The target is a CinA C-terminal domain-containing protein from an unclassified deltaproteobacterium. Its site is a largely helical surface, bordered by loops and strands, where nonpolar side chains lie among several lysines and arginines.

The target sequence is: MRIEEKLVRLLKQKRKTLSLAESCTGGWVAKRLTDIPGASLVFQVGVVTYSAKAKQKILKIPAQTLKRYGEVSEQTAFLMAKGAQKISKTDYAASITGIAGPTGGTKAKPIGTVCFALLSKNRHHIKKVVFHGNRTQIRSQSATTVLELLYRWIKE

The binder, a 63-residue miniprotein, starts as: QEDEERSTSSFLRRILYDLIEEGEKDMDDESAESIEQMKWVLGEEDEEGKKMADDFLEKFKKR

Here is the predicted structure of the unmutated complex.
Amino acid sequence: MRIEEKLVRLLKQKRKTLSLAESCTGGWVAKRLTDIPGASLVFQVGVVTYSAKAKQKILKIPAQTLKRYGEVSEQTAFLMAKGAQKISKTDYAASITGIAGPTGGTKAKPIGTVCFALLSKNRHHIKKVVFHGNRTQIRSQSATTVLELLYRWIKE
Amino acid sequence: QEDEERSTSSFLRRILYDLIEEGEKDMDDESAESIEQMKWVLGEEDEEGKKMADDFLEKFKKR
Repeated sequence: MRIEEKLVRLLKQKRKTLSLAESCTGGWVAKRLTDIPGASLVFQVGVVTYSAKAKQKILKIPAQTLKRYGEVSEQTAFLMAKGAQKISKTDYAASITGIAGPTGGTKAKPIGTVCFALLSKNRHHIKKVVFHGNRTQIRSQSATTVLELLYRWIKE
Repeated sequence: QEDEERSTSSFLRRILYDLIEEGEKDMDDESAESIEQMKWVLGEEDEEGKKMADDFLEKFKKR
């Protein structure tokens, strides 16, 4: 069974809802969820914020946090997920922000750096990974990773 | 790589604290606007975070 199908079934079973805030994945996570018939029962909103201004305007991320932490950071991932959760009022929210390449890496944040945040009402889980591969591979691995993290975290 | 469960309010308050600390250096409009946005992010239930933000914004008004 595909991980996105497992996640949709788990959310249905628990009667829980999910929202997404994507950046580097460009909608791939939302696409994979909506491939599953009945996903609309559990998946409420997917937002793609593909610029710093979009993060500020749509997700209400404070300008000073983007200045201080950058668009790819644990703090920015957290605020992205929180913004999506507040807009949609879902039980869970998740975010993905990272450097898919082929450019944009630094020594501190090399190409392949991706930050994830998972939120429930009172709890959170943050993860930072450095993936290997080309732009498509990094984006694809990021989408799989957030779905697996969500499934594992919600299943407990 | 911490798997321990953590409060979302605690994490948000740390971000707010960092923004207040930076904002007190310049006390400019962008800092006040960012603190106002953090109040919205925190939500109405986080009384401690609201107080932190309101204390800063009061100082900003009196600058």

All structures and outcomes here are computed, so every statement about binding is a prediction and not a measurement.

The binder's first helix lays Phe11, Leu12 and Ile15 against a target patch that includes Gln75, Phe78 and Leu79, and pairs Asp18 and Glu22 with the target's Arg68. Its second helix covers the target from Lys60 to Gln64, while its N-terminal loop runs beside Arg123 and His124. Below, residues numbered under 50 belong to the binder and the rest to the target. Each variant is compared with the parent sequence, the best design up to that point.

The first variant changes serine 34 to histidine and is predicted to destabilize the complex severely. In the second helix, Ser34 rests on the target's Gln64 and hydrogen-bonds to its backbone. The variant has no reliable docked structure, but an imidazole ring is plausibly too large for so close an approach.

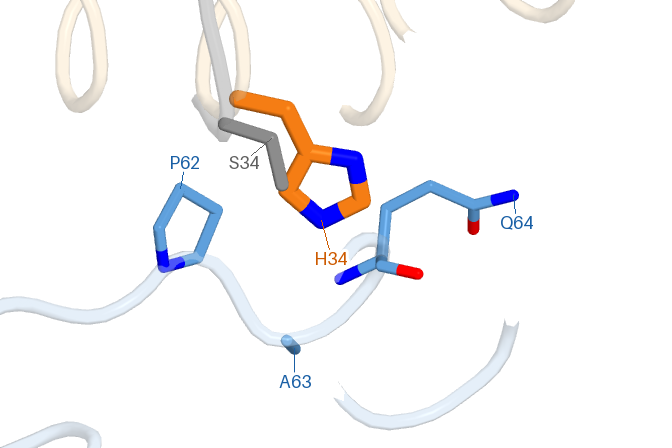
Serine 34 to histidine is shown near the target's Pro62, Ala63 and Gln64, with the old side chain gray, the new one orange and target residues blue. Throughout, dashed lines are the polar contacts of just the one model drawn; the text goes by what most predictions agree on, which may be fewer bonds.

Mutating phenylalanine 11 to arginine sharply decreases predicted affinity. Phe11 lies against Gln75, Phe78, His124 and Ile126. Arginine retains the last three and even hydrogen-bonds to His124, so the likely cost is placing a charge on a largely nonpolar patch.

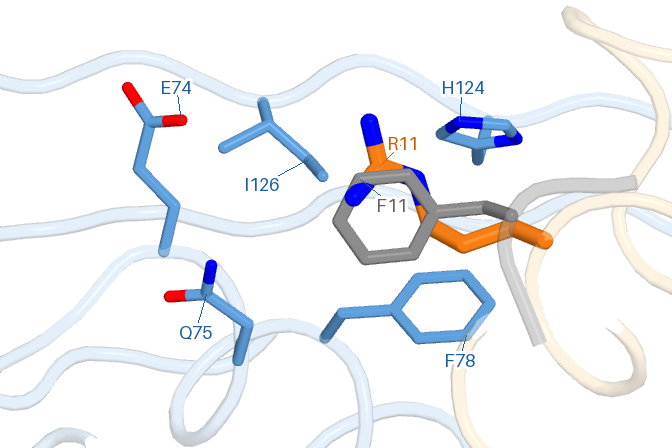
Phenylalanine 11 to arginine, with the target's Gln75, Phe78, His124 and Ile126.

Changing glutamate 30 to lysine gives a better predicted binder. Lysine still touches Gln64 but gives up glutamate's hydrogen bond to it and the contact with Ala63. Farther along the second helix, Gln37 gains a hydrogen bond to the backbone of Lys60, although the local contacts do not explain the improvement. This variant becomes the parent sequence.

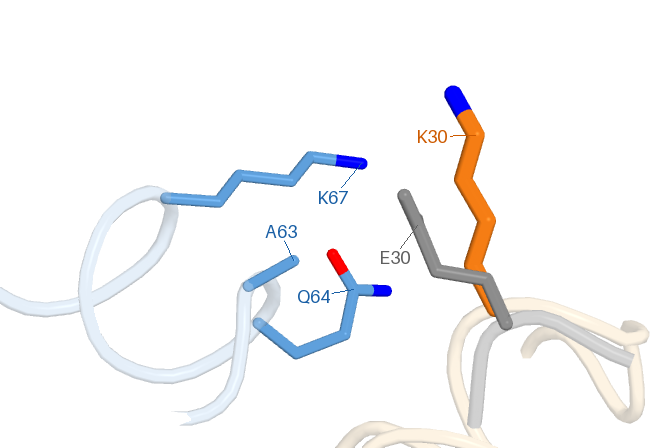
Glutamate 30 to lysine, with the target's Ala63, Gln64 and Lys67.

The next variant combines aspartate 3 to glutamate, arginine 6 to lysine and isoleucine 15 to tyrosine, and predicted affinity falls steeply. In the parent, Asp3 touches His125, Arg6 makes backbone hydrogen bonds with His124, and Ile15 fits against Gln75 and Leu79. No dependable binding mode emerges. Crowding by tyrosine is a reasonable suspicion, though the three mutations cannot be separated.

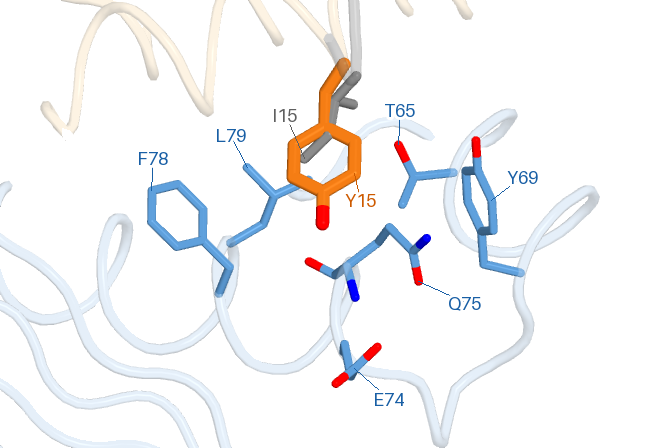
Isoleucine 15 to tyrosine, with the target's Tyr69, Gln75, Phe78 and Leu79.

Together, glutamate 5 to aspartate, threonine 8 to valine and glutamate 22 to aspartate are predicted to stabilize the complex. Where the parent's Thr8 touches only Phe78, valine also reaches Lys82, Asn122 and Arg123 and forms a backbone hydrogen bond with Asn122. Exchanging a hydroxyl for a methyl may suit the aromatic neighbor. Asp22 preserves the salt bridge to Arg68, while Asp5 loses the one to Arg123. All three mutations are carried forward.

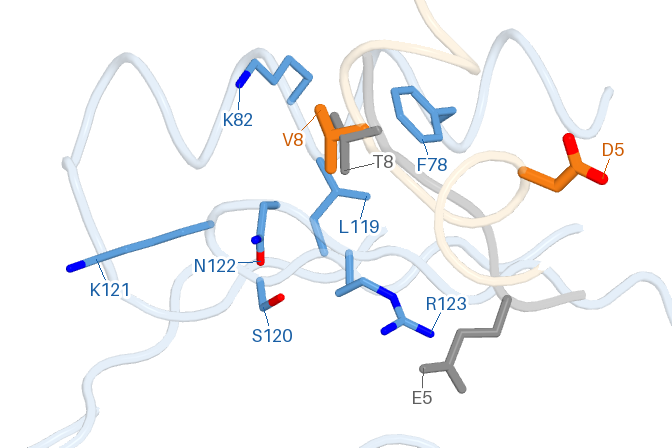
Threonine 8 to valine and glutamate 5 to aspartate, with the target's Phe78, Lys82, Asn122 and Arg123.

Aspartate 22 to glutamate, lysine 30 to glutamate and glutamine 37 to aspartate make a much poorer predicted binder. Glu22 still pairs with Arg68 and Glu30 gains a salt bridge to Lys67, but the shorter Asp37 no longer reaches Lys60, and Asp18 loses its salt bridge to Arg68. Added acid evidently does not guarantee a better fit to a basic surface.

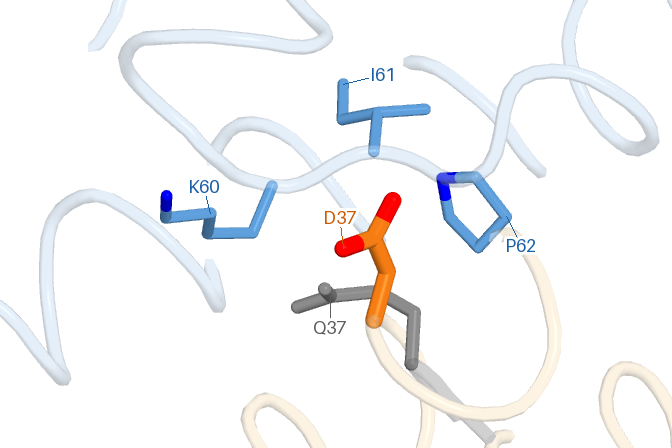
Glutamine 37 to aspartate, with the target's Lys60, Ile61 and Pro62.

With phenylalanine 11 to methionine, predicted affinity is essentially unchanged. Methionine keeps Phe78 and His124 while releasing Gln75 and Ile126, and Ile15 now touches Phe78. The position appears to need nonpolar bulk more than an aromatic ring. The parent sequence is retained.

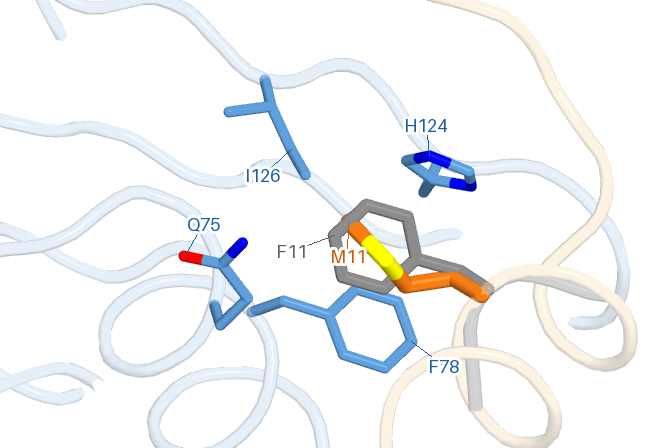
Phenylalanine 11 to methionine, with the target's Gln75, Phe78, His124 and Ile126.

A variant carrying arginine 6 to alanine, valine 8 to alanine and aspartate 22 to asparagine is predicted to destabilize the complex. Ala6 keeps part of the backbone bonding to His124, Ala8 touches only Phe78, and neutral Asn22 cannot form a salt bridge with Arg68. The thinner packing at the start of the first helix may contribute.

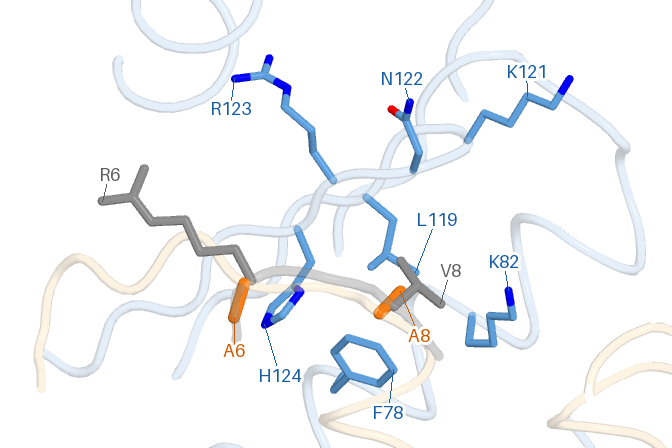
Valine 8 to alanine and arginine 6 to alanine, with the target's Phe78, Lys82, Asn122, Arg123 and His124.

Arginine 6 to glycine, phenylalanine 11 to leucine and aspartate 22 to alanine leave predicted affinity about level, so the parent stays. Gly6 still pairs with the backbone of His124, which requires no side chain, and leucine covers Phe78 and His124 as methionine does. Ala22 abandons Arg68. That salt bridge may be dispensable, or new contacts from Glu2 and Asp3 to the target's His125, Lys127 and Lys128 may compensate.

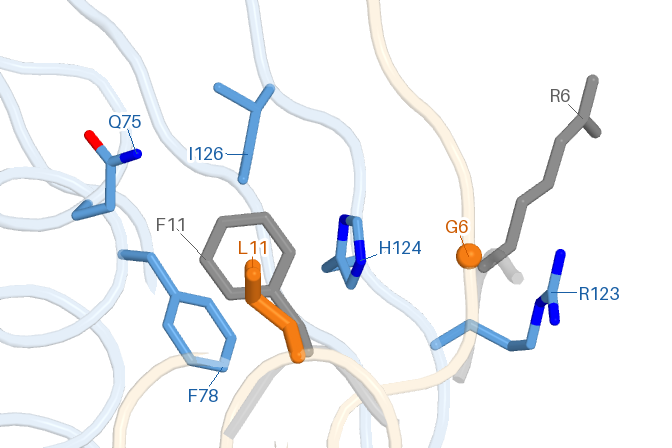
Phenylalanine 11 to leucine and arginine 6 to glycine, with the target's Phe78, Arg123, His124 and Ile126.

Predicted affinity drops greatly on combining phenylalanine 11 to asparagine, leucine 19 to arginine and serine 34 to leucine. The model finds no convincing placement for this binder. Polar groups replace the nonpolar ones on Phe78 and on Gln64 and Thr65, and leucine cannot reproduce serine's hydrogen bonds to the backbone of Ala63 and Gln64. Any of these could be responsible.

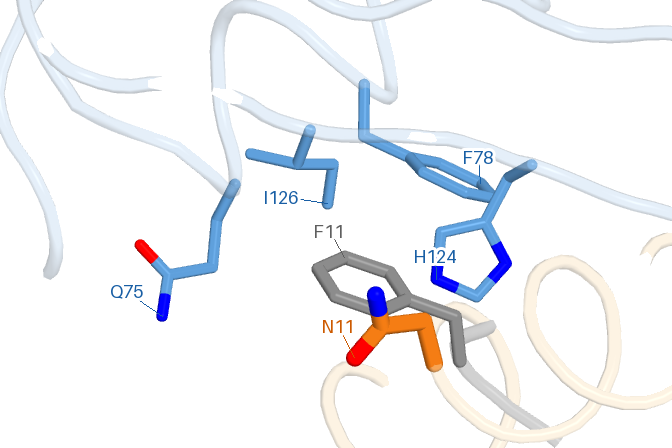
Phenylalanine 11 to asparagine, overlaid on the parent's pose, with the target's Gln75, Phe78, His124 and Ile126.

Phenylalanine 11 to methionine, aspartate 22 to asparagine and glutamine 37 to tyrosine yield a poorer predicted binder. Methionine alone is neutral, which points toward the other two mutations or the combination. Asn22 only grazes Arg68. Tyr37 spreads over Gln56, Lys60, Ile61 and Pro62 but lacks glutamine's hydrogen bond to the Lys60 backbone, so broader contact need not mean better recognition.

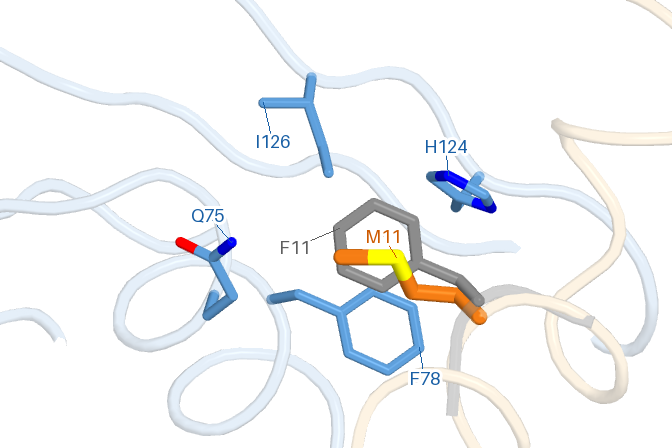
Phenylalanine 11 to methionine, with the target's Gln75, Phe78, His124 and Ile126.

The combination of arginine 6 to lysine, glutamate 21 to arginine and methionine 38 to isoleucine decreases predicted affinity. Lys6 preserves the backbone bonds to His124, and Ile38 adds Leu79 to its contact with Pro62. Arg21 loses glutamate's marginal contact with Arg68 and may repel it. Ser34 and Gln37 also each lose a hydrogen bond to the target backbone, suggesting a slightly reseated second helix.

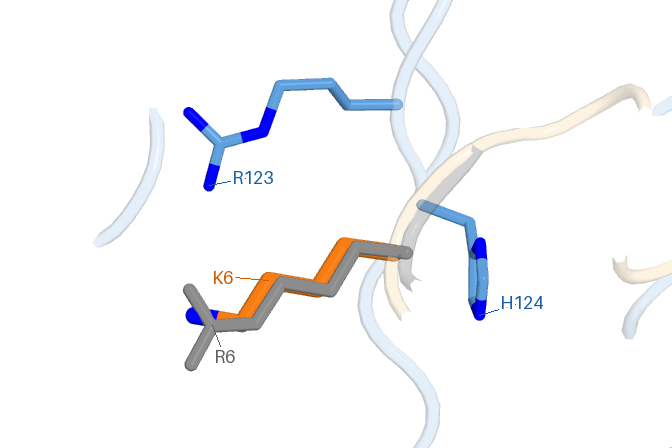
Arginine 6 to lysine, with the target's Arg123 and His124.

Serine 7 to glutamate, valine 8 to serine and serine 34 to threonine are together predicted to destabilize the complex. Glu7 loses the backbone hydrogen bond to His124. Ser8 gains a bond to the Arg123 backbone but packs only against Phe78. Thr34 keeps a hydroxyl yet makes neither of serine's hydrogen bonds, perhaps because its methyl group hinders the approach.

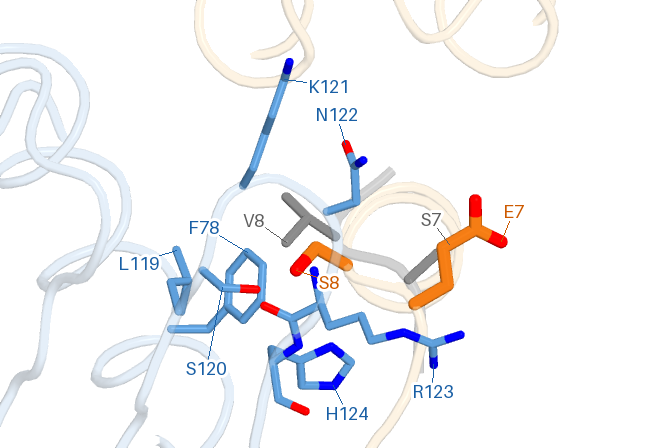
Valine 8 to serine and serine 7 to glutamate, with the target's Phe78, Asn122, Arg123 and His124.

A poorer predicted binder results from aspartate 26 to glutamine, lysine 30 to arginine and serine 34 to alanine. Position 26 stays clear of the target, and arginine, like lysine, only brushes Gln64. The clearest local difference is that Ala34 still touches Gln64 but forms no hydrogen bonds, hinting that small size alone is insufficient.

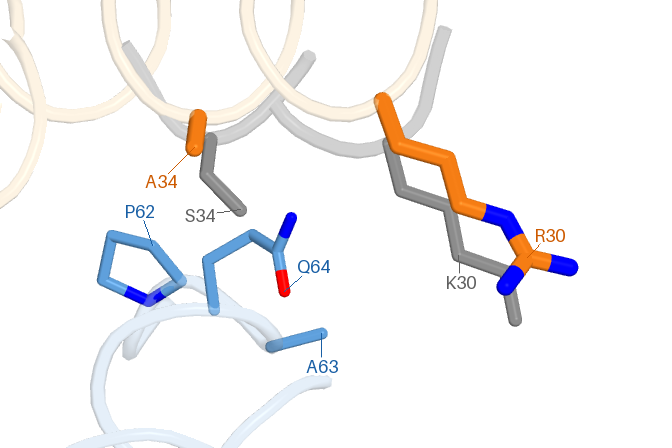
Serine 34 to alanine and lysine 30 to arginine, with the target's Pro62, Ala63 and Gln64.

Isoleucine 15 to alanine, aspartate 18 to glutamate and serine 34 to isoleucine are predicted to destabilize the complex strongly. The binder's placement is too uncertain to read. By inference, alanine leaves a gap over Gln75 and Leu79, the longer glutamate may disturb Asp18's bonds to Arg68 and Tyr69, and isoleucine removes the hydroxyl beside Gln64.

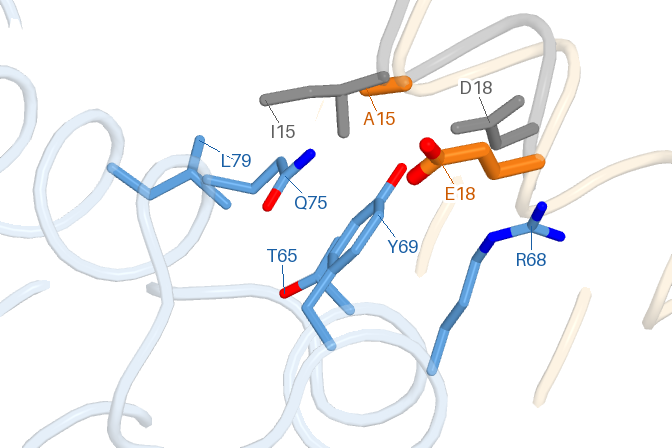
Aspartate 18 to glutamate and isoleucine 15 to alanine, overlaid on the parent's pose, with the target's Arg68, Tyr69, Gln75 and Leu79.

With aspartate 5 to proline, serine 7 to threonine and tyrosine 17 to leucine, predicted affinity increases. Neither Pro5 nor Leu17 makes a lasting target contact, and Thr7 gives up serine's backbone bond to His124, although Glu21 gains a salt bridge to Arg68. These contacts hardly account for the gain, which might instead reflect a stiffer loop or a better-formed helix. All three mutations are kept.

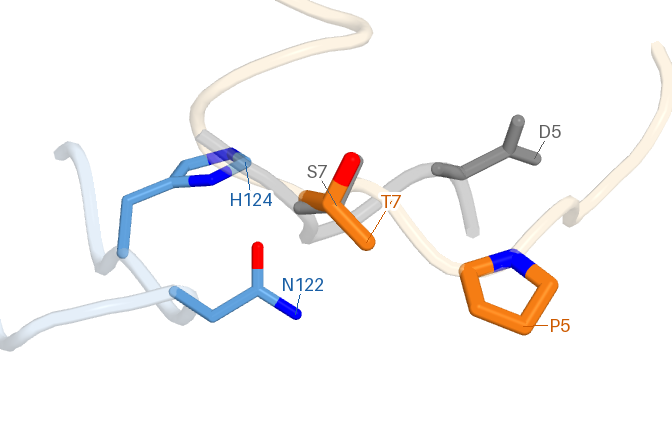
Serine 7 to threonine and aspartate 5 to proline, with the target's Asn122 and His124.

This last variant is the best overall and a far better predicted binder than the start, with a confidently modelled interface. It carries Pro5, Thr7, Val8, Leu17, Asp22 and Lys30.

Its sequence is: QEDEPRTVSSFLRRILLDLIEDGEKDMDDKSAESIEQMKWVLGEEDEEGKKMADDFLEKFKKR

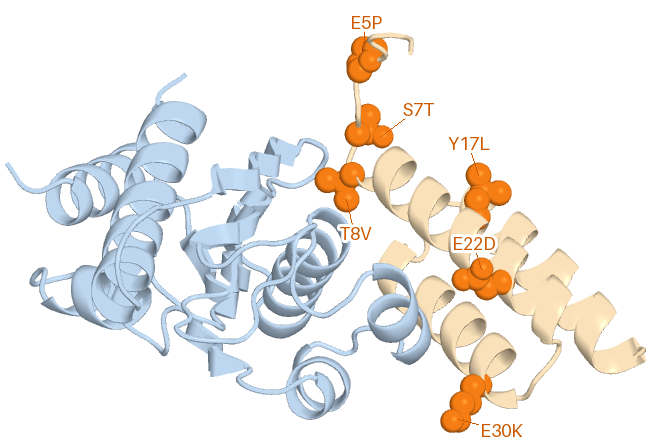
The final complex, with the target pale blue, the binder pale orange and side chains that differ from the start as orange spheres.

For this target, the predictions favor a nonpolar face on the binder's first helix: valine at 8, leucine at 12 and phenylalanine, methionine or leucine at 11 around Phe78, with Ile15 on Leu79 and Leu19 on Gln64 and Thr65. Asp18 engages Arg68 and Tyr69, supported by acids at 21 and 22, of which the latter appears replaceable. On the second helix they favor lysine over glutamate at 30, and serine at 34 and glutamine at 37 for hydrogen bonds to the target backbone, while Met38, Trp40 and Val41 cover Lys60, Pro62 and Lys86. Position 6 binds chiefly through its backbone and seems permissive. The clearest things to avoid are arginine at 11 and bulk at 34. Shrinking position 8, resizing 15 and replacing Gln37 are also disfavored, though that evidence comes only from combined mutations.